Target, a DUF1488 family protein from Gammaproteobacteria: MEEWTFDYDDHEYKINPRSIEFVGACNGNRYVFRVLASTLNDFFETADDRESAIDNYLENMDDIHRAAESVAAENEENEDSPHFYIEAEDLAEFC

Starting antibody Fv: VH: EVQLVQSGAEVKKPGESLKISCKGSGYKFKLYAIGWVRQMPGKGLEWMGIIHPIRSNTRYSPSFQGQVTISADKSISTAYLQWSSLKASDTAMYYCARAVGSRPRLRFWGQGTLVTVSS VL: DIQMTQSPSSLSASVGDRVTITCRASQSISKWLNWYQQKPGKAPKLLIYAASKLQSGVPSRFSGSGSGTDFTLTISSLQPEDFATYYCQQSYDPYLTFGQGTKVEVK

Predicted complex (target, then binder):
């Protein structure tokens, strides 16, 4: 099993599309993961705004990082950033 | 509209098996965990355990580990709570509730299934 | 496991009263505490999550506060439909636990 690391502070809210992007590292490589703001807000059943998306990410960050590891293990990275997408089904396994 | 509909009341004798159900509708069932809560007559609420249907991952409260089985069938949007051998002390109201997140809150509840176990 | 202790076990109040219910955790649970209302013969209803966040559709007279070990549910002006039993529940760890309940009765 490859060892992934995620910094709790290494994330950014984006607006095109509205999303949280965060970074994981594995085998000396850095990868960008994206989860849409609407995916977070719908999944965690909160208002669909920026503050809620950030709160949902921060409050569930450990499990979202576990979902990211699973996504990276099961998929090839995209050539361009973001290298991986996190969907509701990926969240559903861990959150 | 999210709904959780539970199977009807049960009257059983000690030693009998029982499987009660909780059917979810109005949402994508596989995306949300289902938890089970016991309420003994005149008592408070007790967490029993949870299942995440997408891969059938279960977790039990220590008090209920080995005492019950929690399962789900995604194809019919239904979660189950099951005893292999009922005891009189299993007499209670049992609720299913939909949970979400690492810090779960129980927003949607079934109507409850009353289980009575007596000689 | 984390034990949750509510105070008082019961109280009597009149419509219009300010009602305060407390919940104490046996260890710090940060803000990960929920409050539920239950009426006889009915399933519980979520009121407050994450200590202070009001669930959609819940009247604004309900509020929650606290962090760490001590938490409070407040009903600013009690209404006839608020006579019920209230439960706190920690969601800090995967072995969720409920408080024993606080019954709010008509005076």
């Amino acid at each position: 099993m490859e060892e992934w690391t995620f910094d709790y502070d290494d994330h950014e809210y984006k607006i095109n599309p509205r999303s949280i992007e965060f970074v994981g590292a594995c085998n000396g490589n850095r990868y960008v993961f994206r989860v849409l703001a609407s995916t977070l807000n719908d999944f965690f059943e909160t208002a669909d705004d920026r503050e809620s998306a950030i709160d949902n990410y921060l409050e569930n960050m450990d499990d979202i990082h576990r979902a990211a590891e699973s996504v990276a293990a099961e998929n090839e990275e995209n050539e361009d950033s973001p290298h991986f997408y996190i969907e509701a089904e990926d969240l559903a396994e861990f959150c | 509209e999210v709904q959780l509909v539970q199977s009807g009341a049960e009257v059983k004798k000690p030693g009998e098996s029982l499987k009660i159900s909780c059917k979810g509708s109005g949402y994508k069932f596989k995306l949300y965990a289902i938890g089970w809560v016991r309420q003994m007559p005149g008592k408070g609420l007790e967490w029993m355990g949870i299942i995440h249907p997408i891969r059938s991952n279960t977790r039990y409260s220590p008090s209920f580990q080995g005492q019950v089985t929690i399962s789900a069938d995604k194809s019919i949007s239904t979660a189950y709570l099951q005893w292999s051998s009922l005891k009189a002390s299993d007499t209670a109201m049992y609720y299913c509730a939909r949970a979400v997140g690492s810090r779960p809150r129980l927003r949607f509840w079934g109507q409850g299934t009353l289980v009575t176990v007596s000689s | 496991d984390i034990q949750m202790t509510q105070s008082p076990s019961s109280l009597s109040a009149s419509v219009g009263d300010r009602v305060t219910i407390t919940c104490r955790a046996s260890q710090s649970i940060s803000k990960w505490l929920n409050w539920y209302q239950q009426k006889p013969g009915k399933a519980p209803k979520l009121l407050i999550y994450a200590a202070s966040k009001l669930q959609s559709g819940v009247p604004s007279r309900f509020s929650g506060s606290g962090s760490g070990t001590d938490f409070t549910l407040t009903i600013s002006s009690l209404q006839p439909e608020d006579f019920a039993t209230y439960y706190c529940q920690q969601s800090y760890d995967p072995y969720l636990t409920f408080g024993q309940g606080t019954k709010v009765e008509v005076k």

The site was acidic and mostly helical. It comprised Asp42, Phe43, Phe44 and the loop residue Glu45, a patch formed by Glu59, Asn60 and Asp63, and Glu74 together with the final stretch from Ala88 to Cys95. Binder residues are marked HC (heavy chain) or LC (light chain) and numbered sequentially along each chain; unmarked residues belong to the target. All structures and changes in binding were computed, not measured. Each variant was compared with the parent, the best design up to that point.

## Variant 1

HC arginine 105, in CDR-H3, was changed to lysine. The arginine had hydrogen-bonded to the Phe44 backbone. Predicted affinity increased, and this variant became the parent.

The lysine made no lasting contact. Elsewhere, HC His52 settled against Glu93 and Phe94, and HC Asn57 bonded to the Glu93 backbone, while LC Lys31 and LC Lys53 lost their salt bridges to Glu59. The benefit may have been indirect, through a better seating of CDR-H2.

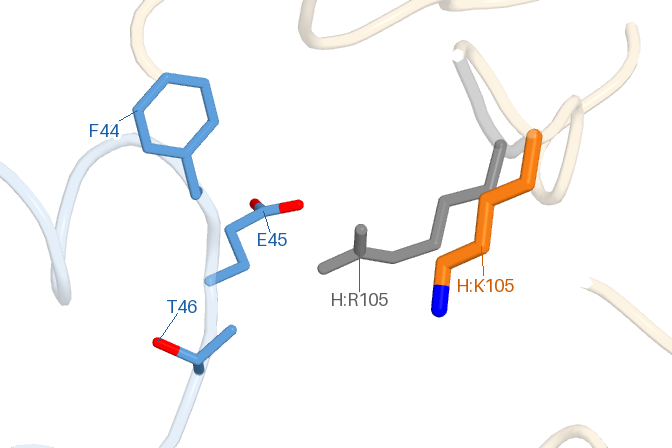
HC arginine 105 (gray) to lysine (orange), with target residues Phe44, Glu45 and Thr46 in blue. Throughout, dashed lines are the polar contacts of just the one model drawn; only those that persist from model to model count as bonds in the text.

## Variant 2

HC tyrosine 32, in CDR-H1, became phenylalanine. The tyrosine had rested on Phe43 and hydrogen-bonded to its backbone. The variant was predicted to bind much more weakly.

No reliable binding arrangement emerged. Only the hydroxyl had been removed, suggesting that a ring here needed a hydrogen-bond donor.

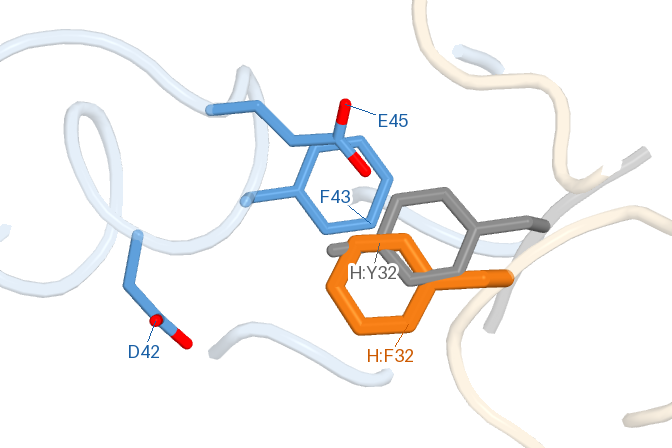
HC tyrosine 32 to phenylalanine, beside Asp42, Phe43 and Glu45.

## Variant 3

The mutation HC serine 102 to aspartate replaced a CDR-H3 residue that bonded to Asp63 and, through its backbone, to Asn60. Predicted affinity decreased sharply.

The complex could not be modelled with confidence. A carboxylate would probably repel Asp63, to which the serine could donate a hydrogen bond.

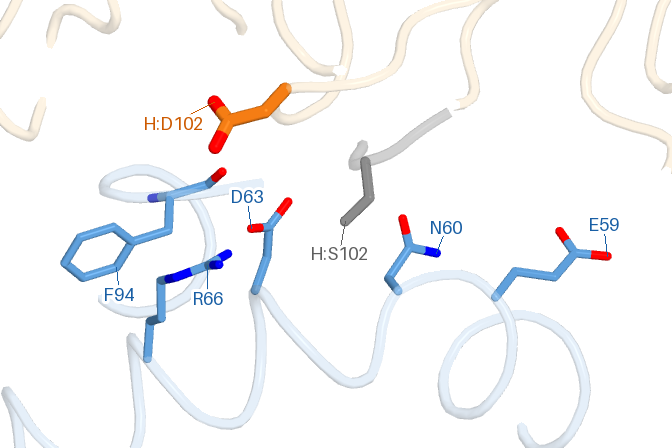
HC serine 102 to aspartate, near Glu59, Asn60 and Asp63.

## Variant 4

HC leucine 31, which lay against Ala88, Glu89 and Ala92, was changed to tyrosine. Predicted affinity decreased.

The tyrosine touched the same residues, but HC His52 lost its packing on Glu93 and Phe94, and HC Ile54 left Glu89. The larger ring may have pushed neighbouring CDR-H2 off the helix.

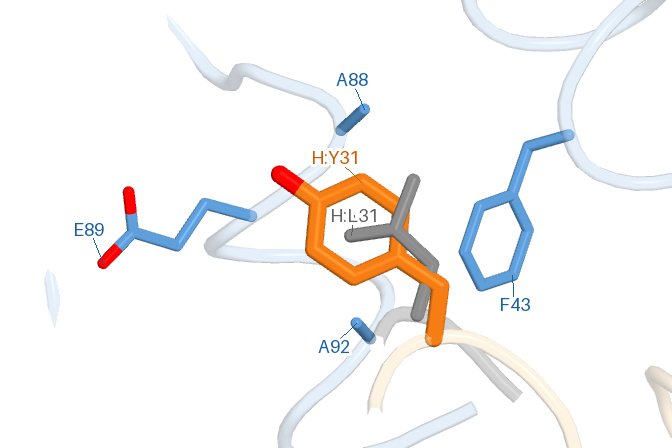
HC leucine 31 to tyrosine, with Ala88, Glu89 and Ala92.

## Variant 5

This variant combined HC lysine 30 to arginine, HC arginine 55 to threonine and HC asparagine 57 to glutamate. HC Lys30 had paired with Glu89, HC Arg55 with Glu74 and Glu93, and HC Asn57 with the Glu93 backbone. Together they brought a large decrease in predicted affinity.

HC Arg30 kept its salt bridge, HC Thr55 merely leaned on Glu93, and HC Glu57 found no steady partner. HC Tyr32 also lost its bond to Phe43. Removing positive charge and adding negative charge beside an acidic surface plausibly hurt, although no single mutation could be blamed.

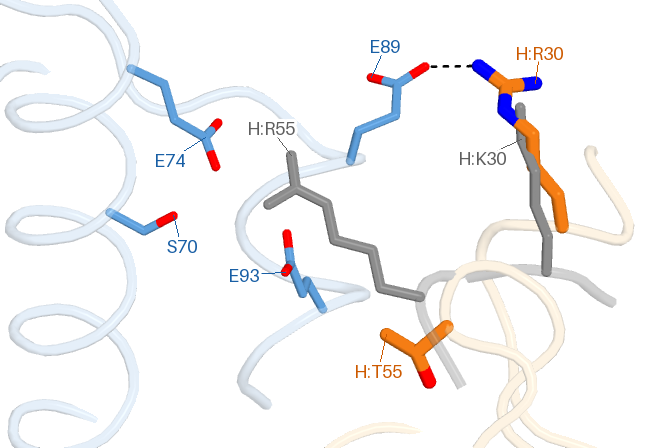
HC arginine 55 to threonine and HC lysine 30 to arginine, with Glu74, Glu89 and Glu93.

## Variant 6

HC arginine 55, the CDR-H2 residue bridging Glu74 and Glu93, became proline. Much weaker binding was predicted.

The antibody's placement was uncertain. Proline could form neither salt bridge and may also have distorted the loop.

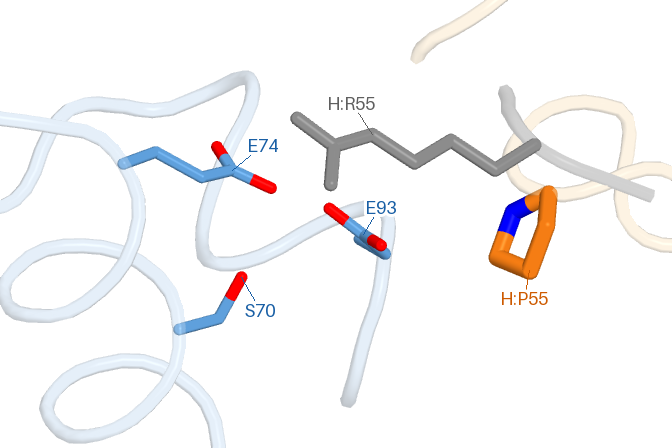
HC arginine 55 to proline, near Glu74 and Glu93.

## Variant 7

HC isoleucine 54 to glycine removed a side chain that sat on Glu89, Ala92 and Glu93. The variant was predicted to bind more weakly.

Glycine held no stable contact, and the antibody shifted. New interactions, including a salt bridge from HC Lys28 to Glu89, came with losses at Ala88, Phe43 and Glu93. The isoleucine's nonpolar bulk had probably helped position the antibody on the helix.

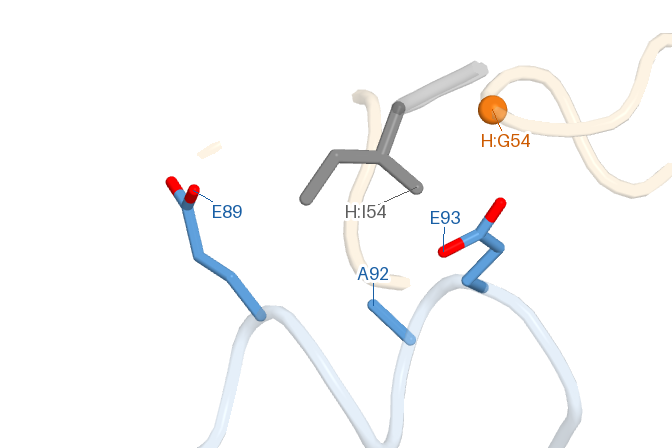
HC isoleucine 54 to glycine, facing Glu89, Ala92 and Glu93.

## Variant 8

In CDR-L1, LC tryptophan 32 was changed to histidine. Its ring had lain against Glu59. Predicted affinity decreased steeply.

No convincing complex resulted. The smaller, more polar ring probably could not replace the broad packing surface of the indole.

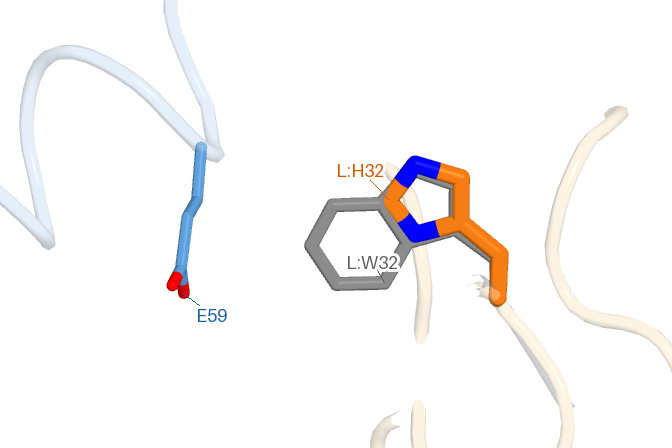
LC tryptophan 32 to histidine, beside Glu59.

## Variant 9

HC leucine 31 to phenylalanine put another ring where leucine met Ala88, Glu89 and Ala92. This variant was predicted to bind far more weakly.

Its docking was unreliable. As with tyrosine, aromatic bulk seemed a poor fit, though the contacts did not explain why phenylalanine fared worse.

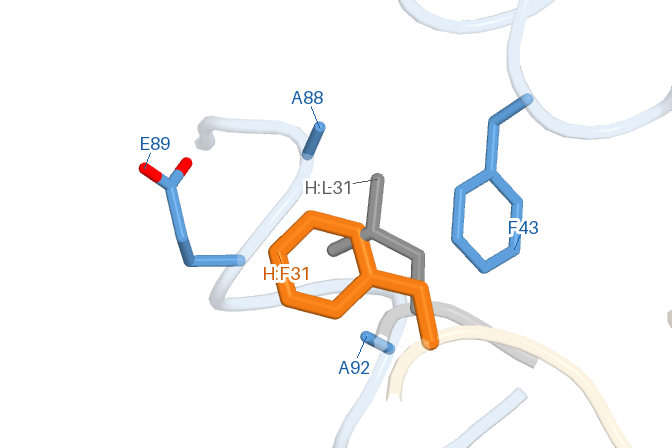
HC leucine 31 to phenylalanine, with Ala88, Glu89 and Ala92.

## Variant 10

HC histidine 52 to leucine, HC valine 100 to histidine and HC arginine 103 to lysine were made together. HC His52 had touched Glu93 and Phe94 and bonded to the Cys95 backbone, HC Val100 had rested on Phe44, and HC Arg103 had grazed Glu59. Predicted affinity decreased greatly.

No dependable structure was obtained. Losing a donor at HC position 52 or crowding Phe44 could have been responsible, but the effects were inseparable.

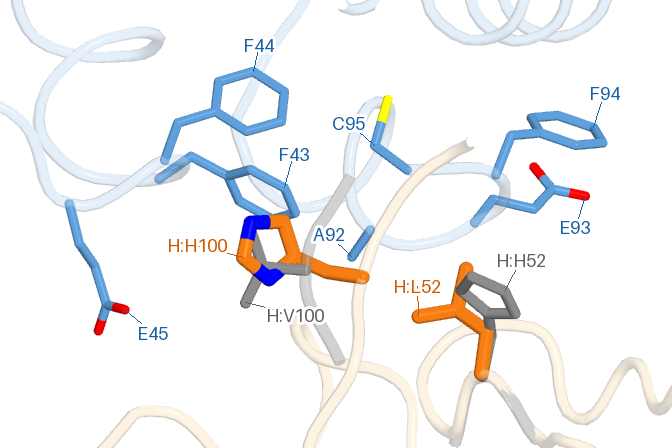
HC histidine 52 to leucine and HC valine 100 to histidine, with Phe44, Glu93, Phe94 and Cys95.

## Variant 11

HC leucine 31, on the patch formed by Ala88, Glu89 and Ala92, became glutamate. The prediction was for much weaker binding.

The model gave no trustworthy arrangement. A negative charge was probably ill suited to alanine methyl groups and the neighbouring Glu89.

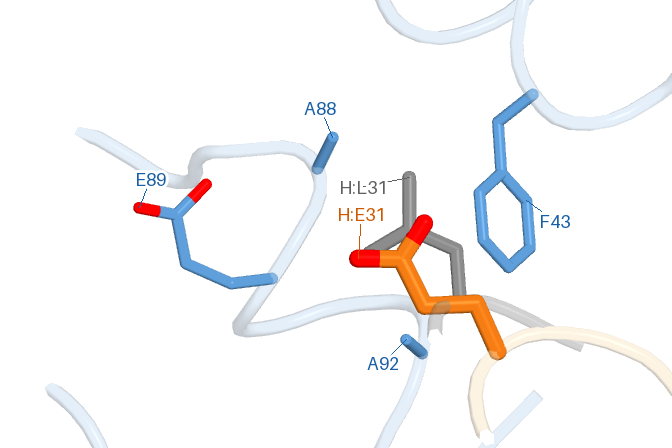
HC leucine 31 to glutamate, near Ala88, Glu89 and Ala92.

## Variant 12

HC arginine 55 to tyrosine exchanged the partner of Glu74 and Glu93 for a neutral ring. A large decrease in predicted affinity followed.

The binding mode was unresolved. Like threonine and proline, tyrosine lacked the positive charge that these glutamates appeared to require.

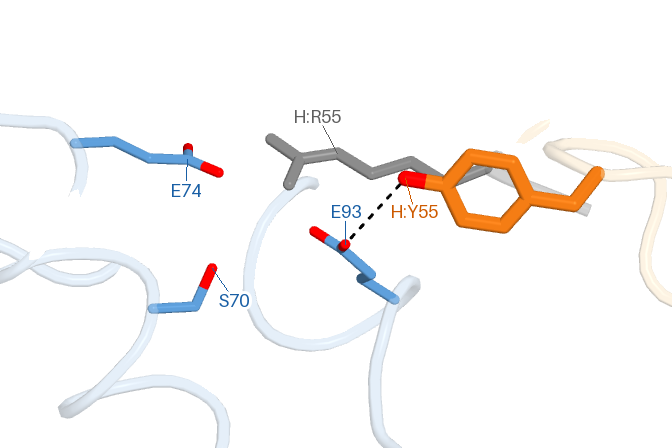
HC arginine 55 to tyrosine, with Glu74 and Glu93.

## Variant 13

HC asparagine 57, hydrogen-bonded to the Glu93 backbone, was lengthened to glutamine. The variant was predicted to bind much more weakly.

The complex was poorly defined. An extra methylene may have misplaced the amide, although that alone hardly explained so large a loss.

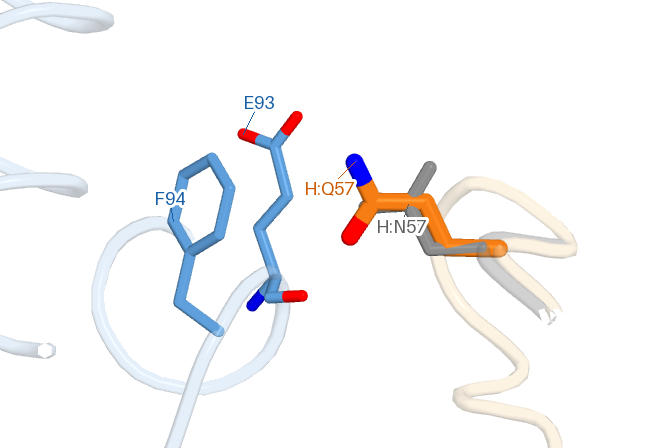
HC asparagine 57 to glutamine, beside Glu93 and Phe94.

## Variant 14

HC arginine 55 was changed to lysine. The arginine had formed salt bridges with Glu74 and Glu93 and packed against the latter. The variant was predicted to bind far more tightly and became the parent.

Lysine preserved all these contacts. In addition, HC His52 bonded to the Phe94 backbone and HC Ser102 packed against Asn60. The compact ammonium group may have supplied the charge while letting the loops sit closer.

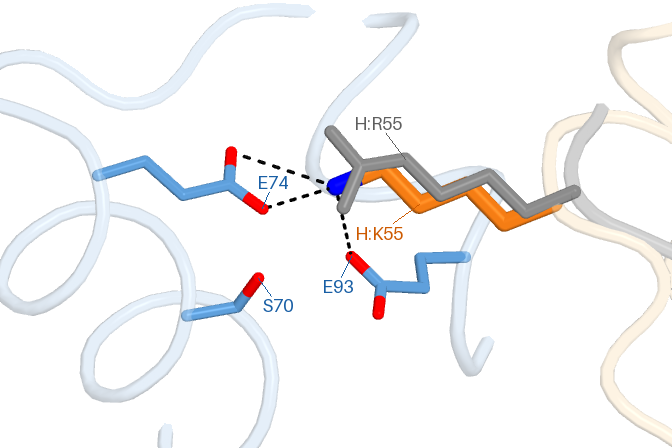
HC arginine 55 to lysine, with Glu74 and Glu93.

## Variant 15

HC arginine 98 to aspartate reversed the charge of the CDR-H3 residue paired with Glu45. Predicted affinity decreased drastically.

No credible docking remained, probably because attraction to Glu45 had turned into repulsion.

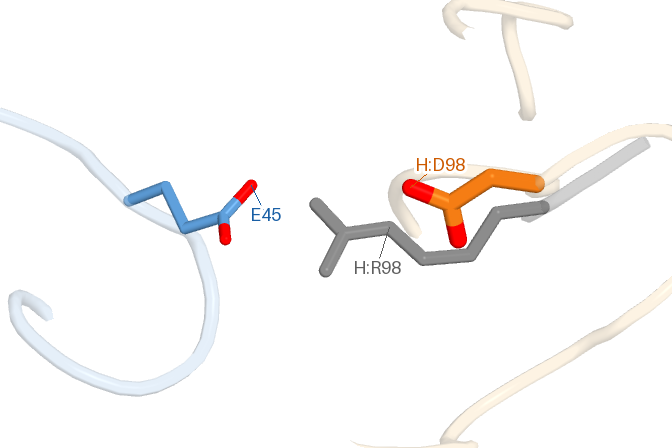
HC arginine 98 to aspartate, near Glu45.

## Variant 16

The mutations were HC histidine 52 to arginine, HC arginine 98 to lysine and HC arginine 103 to histidine. HC His52 had contacted Glu93, Phe94 and Cys95, HC Arg98 had paired with Glu45, and HC Arg103 had only brushed Glu59 and Asn60. Predicted affinity increased, making this variant the parent.

HC Arg52 retained packing on Phe94 and the bond to the Cys95 backbone, HC Lys98 kept the salt bridge, and HC His103 bonded to the Glu59 backbone. That new bond may have helped, but the gain could be credited only to the combination.

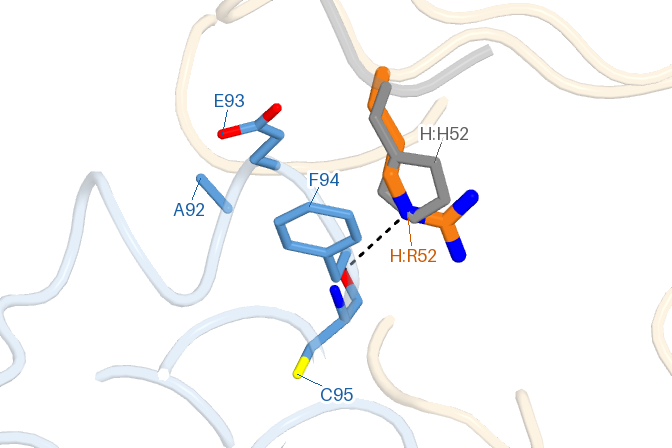
HC histidine 52 to arginine, with Glu93, Phe94 and Cys95.

## Variant 17

HC tyrosine 32 became tryptophan. In this parent, the tyrosine bonded to the Asp42 and Phe43 backbones and lay against Phe43 and Glu45. The variant was predicted to bind more weakly.

Tryptophan kept the Phe43 interactions but lost Asp42 and Glu45, and the CDR-H3 contacts with Asn60 and Glu59 suffered. Its ring NH probably substituted in part for the hydroxyl, as phenylalanine could not.

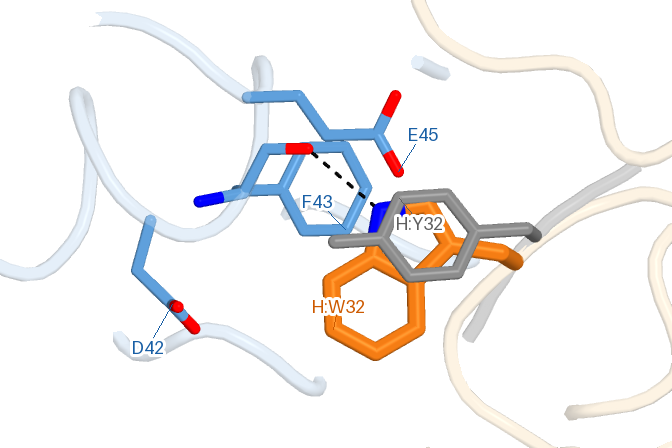
HC tyrosine 32 to tryptophan, beside Asp42, Phe43 and Glu45.

## The final design

Variant 16 was the best overall, with a confidently modelled interface and much higher predicted affinity than the start. It carried HC Arg52, HC Lys55, HC Lys98, HC His103 and HC Lys105.

Final sequence: VH: EVQLVQSGAEVKKPGESLKISCKGSGYKFKLYAIGWVRQMPGKGLEWMGIIRPIKSNTRYSPSFQGQVTISADKSISTAYLQWSSLKASDTAMYYCAKAVGSHPKLRFWGQGTLVTVSS VL: DIQMTQSPSSLSASVGDRVTITCRASQSISKWLNWYQQKPGKAPKLLIYAASKLQSGVPSRFSGSGSGTDFTLTISSLQPEDFATYYCQQSYDPYLTFGQGTKVEVK

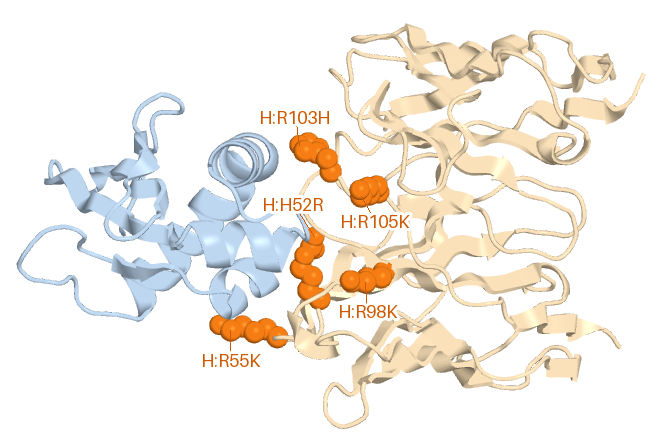
The final complex, with the target pale blue, the binder pale orange and the mutated side chains as orange spheres.

The predictions favored positive charges facing the target's glutamates: lysine at HC 55 for Glu74 and Glu93, and lysine or arginine at HC 98 for Glu45, with HC Lys30 and LC Lys31 serving Glu89 and Glu59. They favored aliphatic packing by HC Leu31 and HC Ile54 on the last helix, and the broad ring of LC Trp32 on Glu59. The preferred hydrogen-bonding residues were HC Tyr32 at the Asp42 and Phe43 backbones, HC Ser102 at Asn60 and Asp63, and histidine or arginine at HC 52 for Cys95. HC Asn57 was best left alone, while HC 105 needed no direct contact. The predictions argued against acidic side chains at this interface, rings at HC 31, neutral residues at HC 55, and trimming away the bulk at HC 54 or LC 32.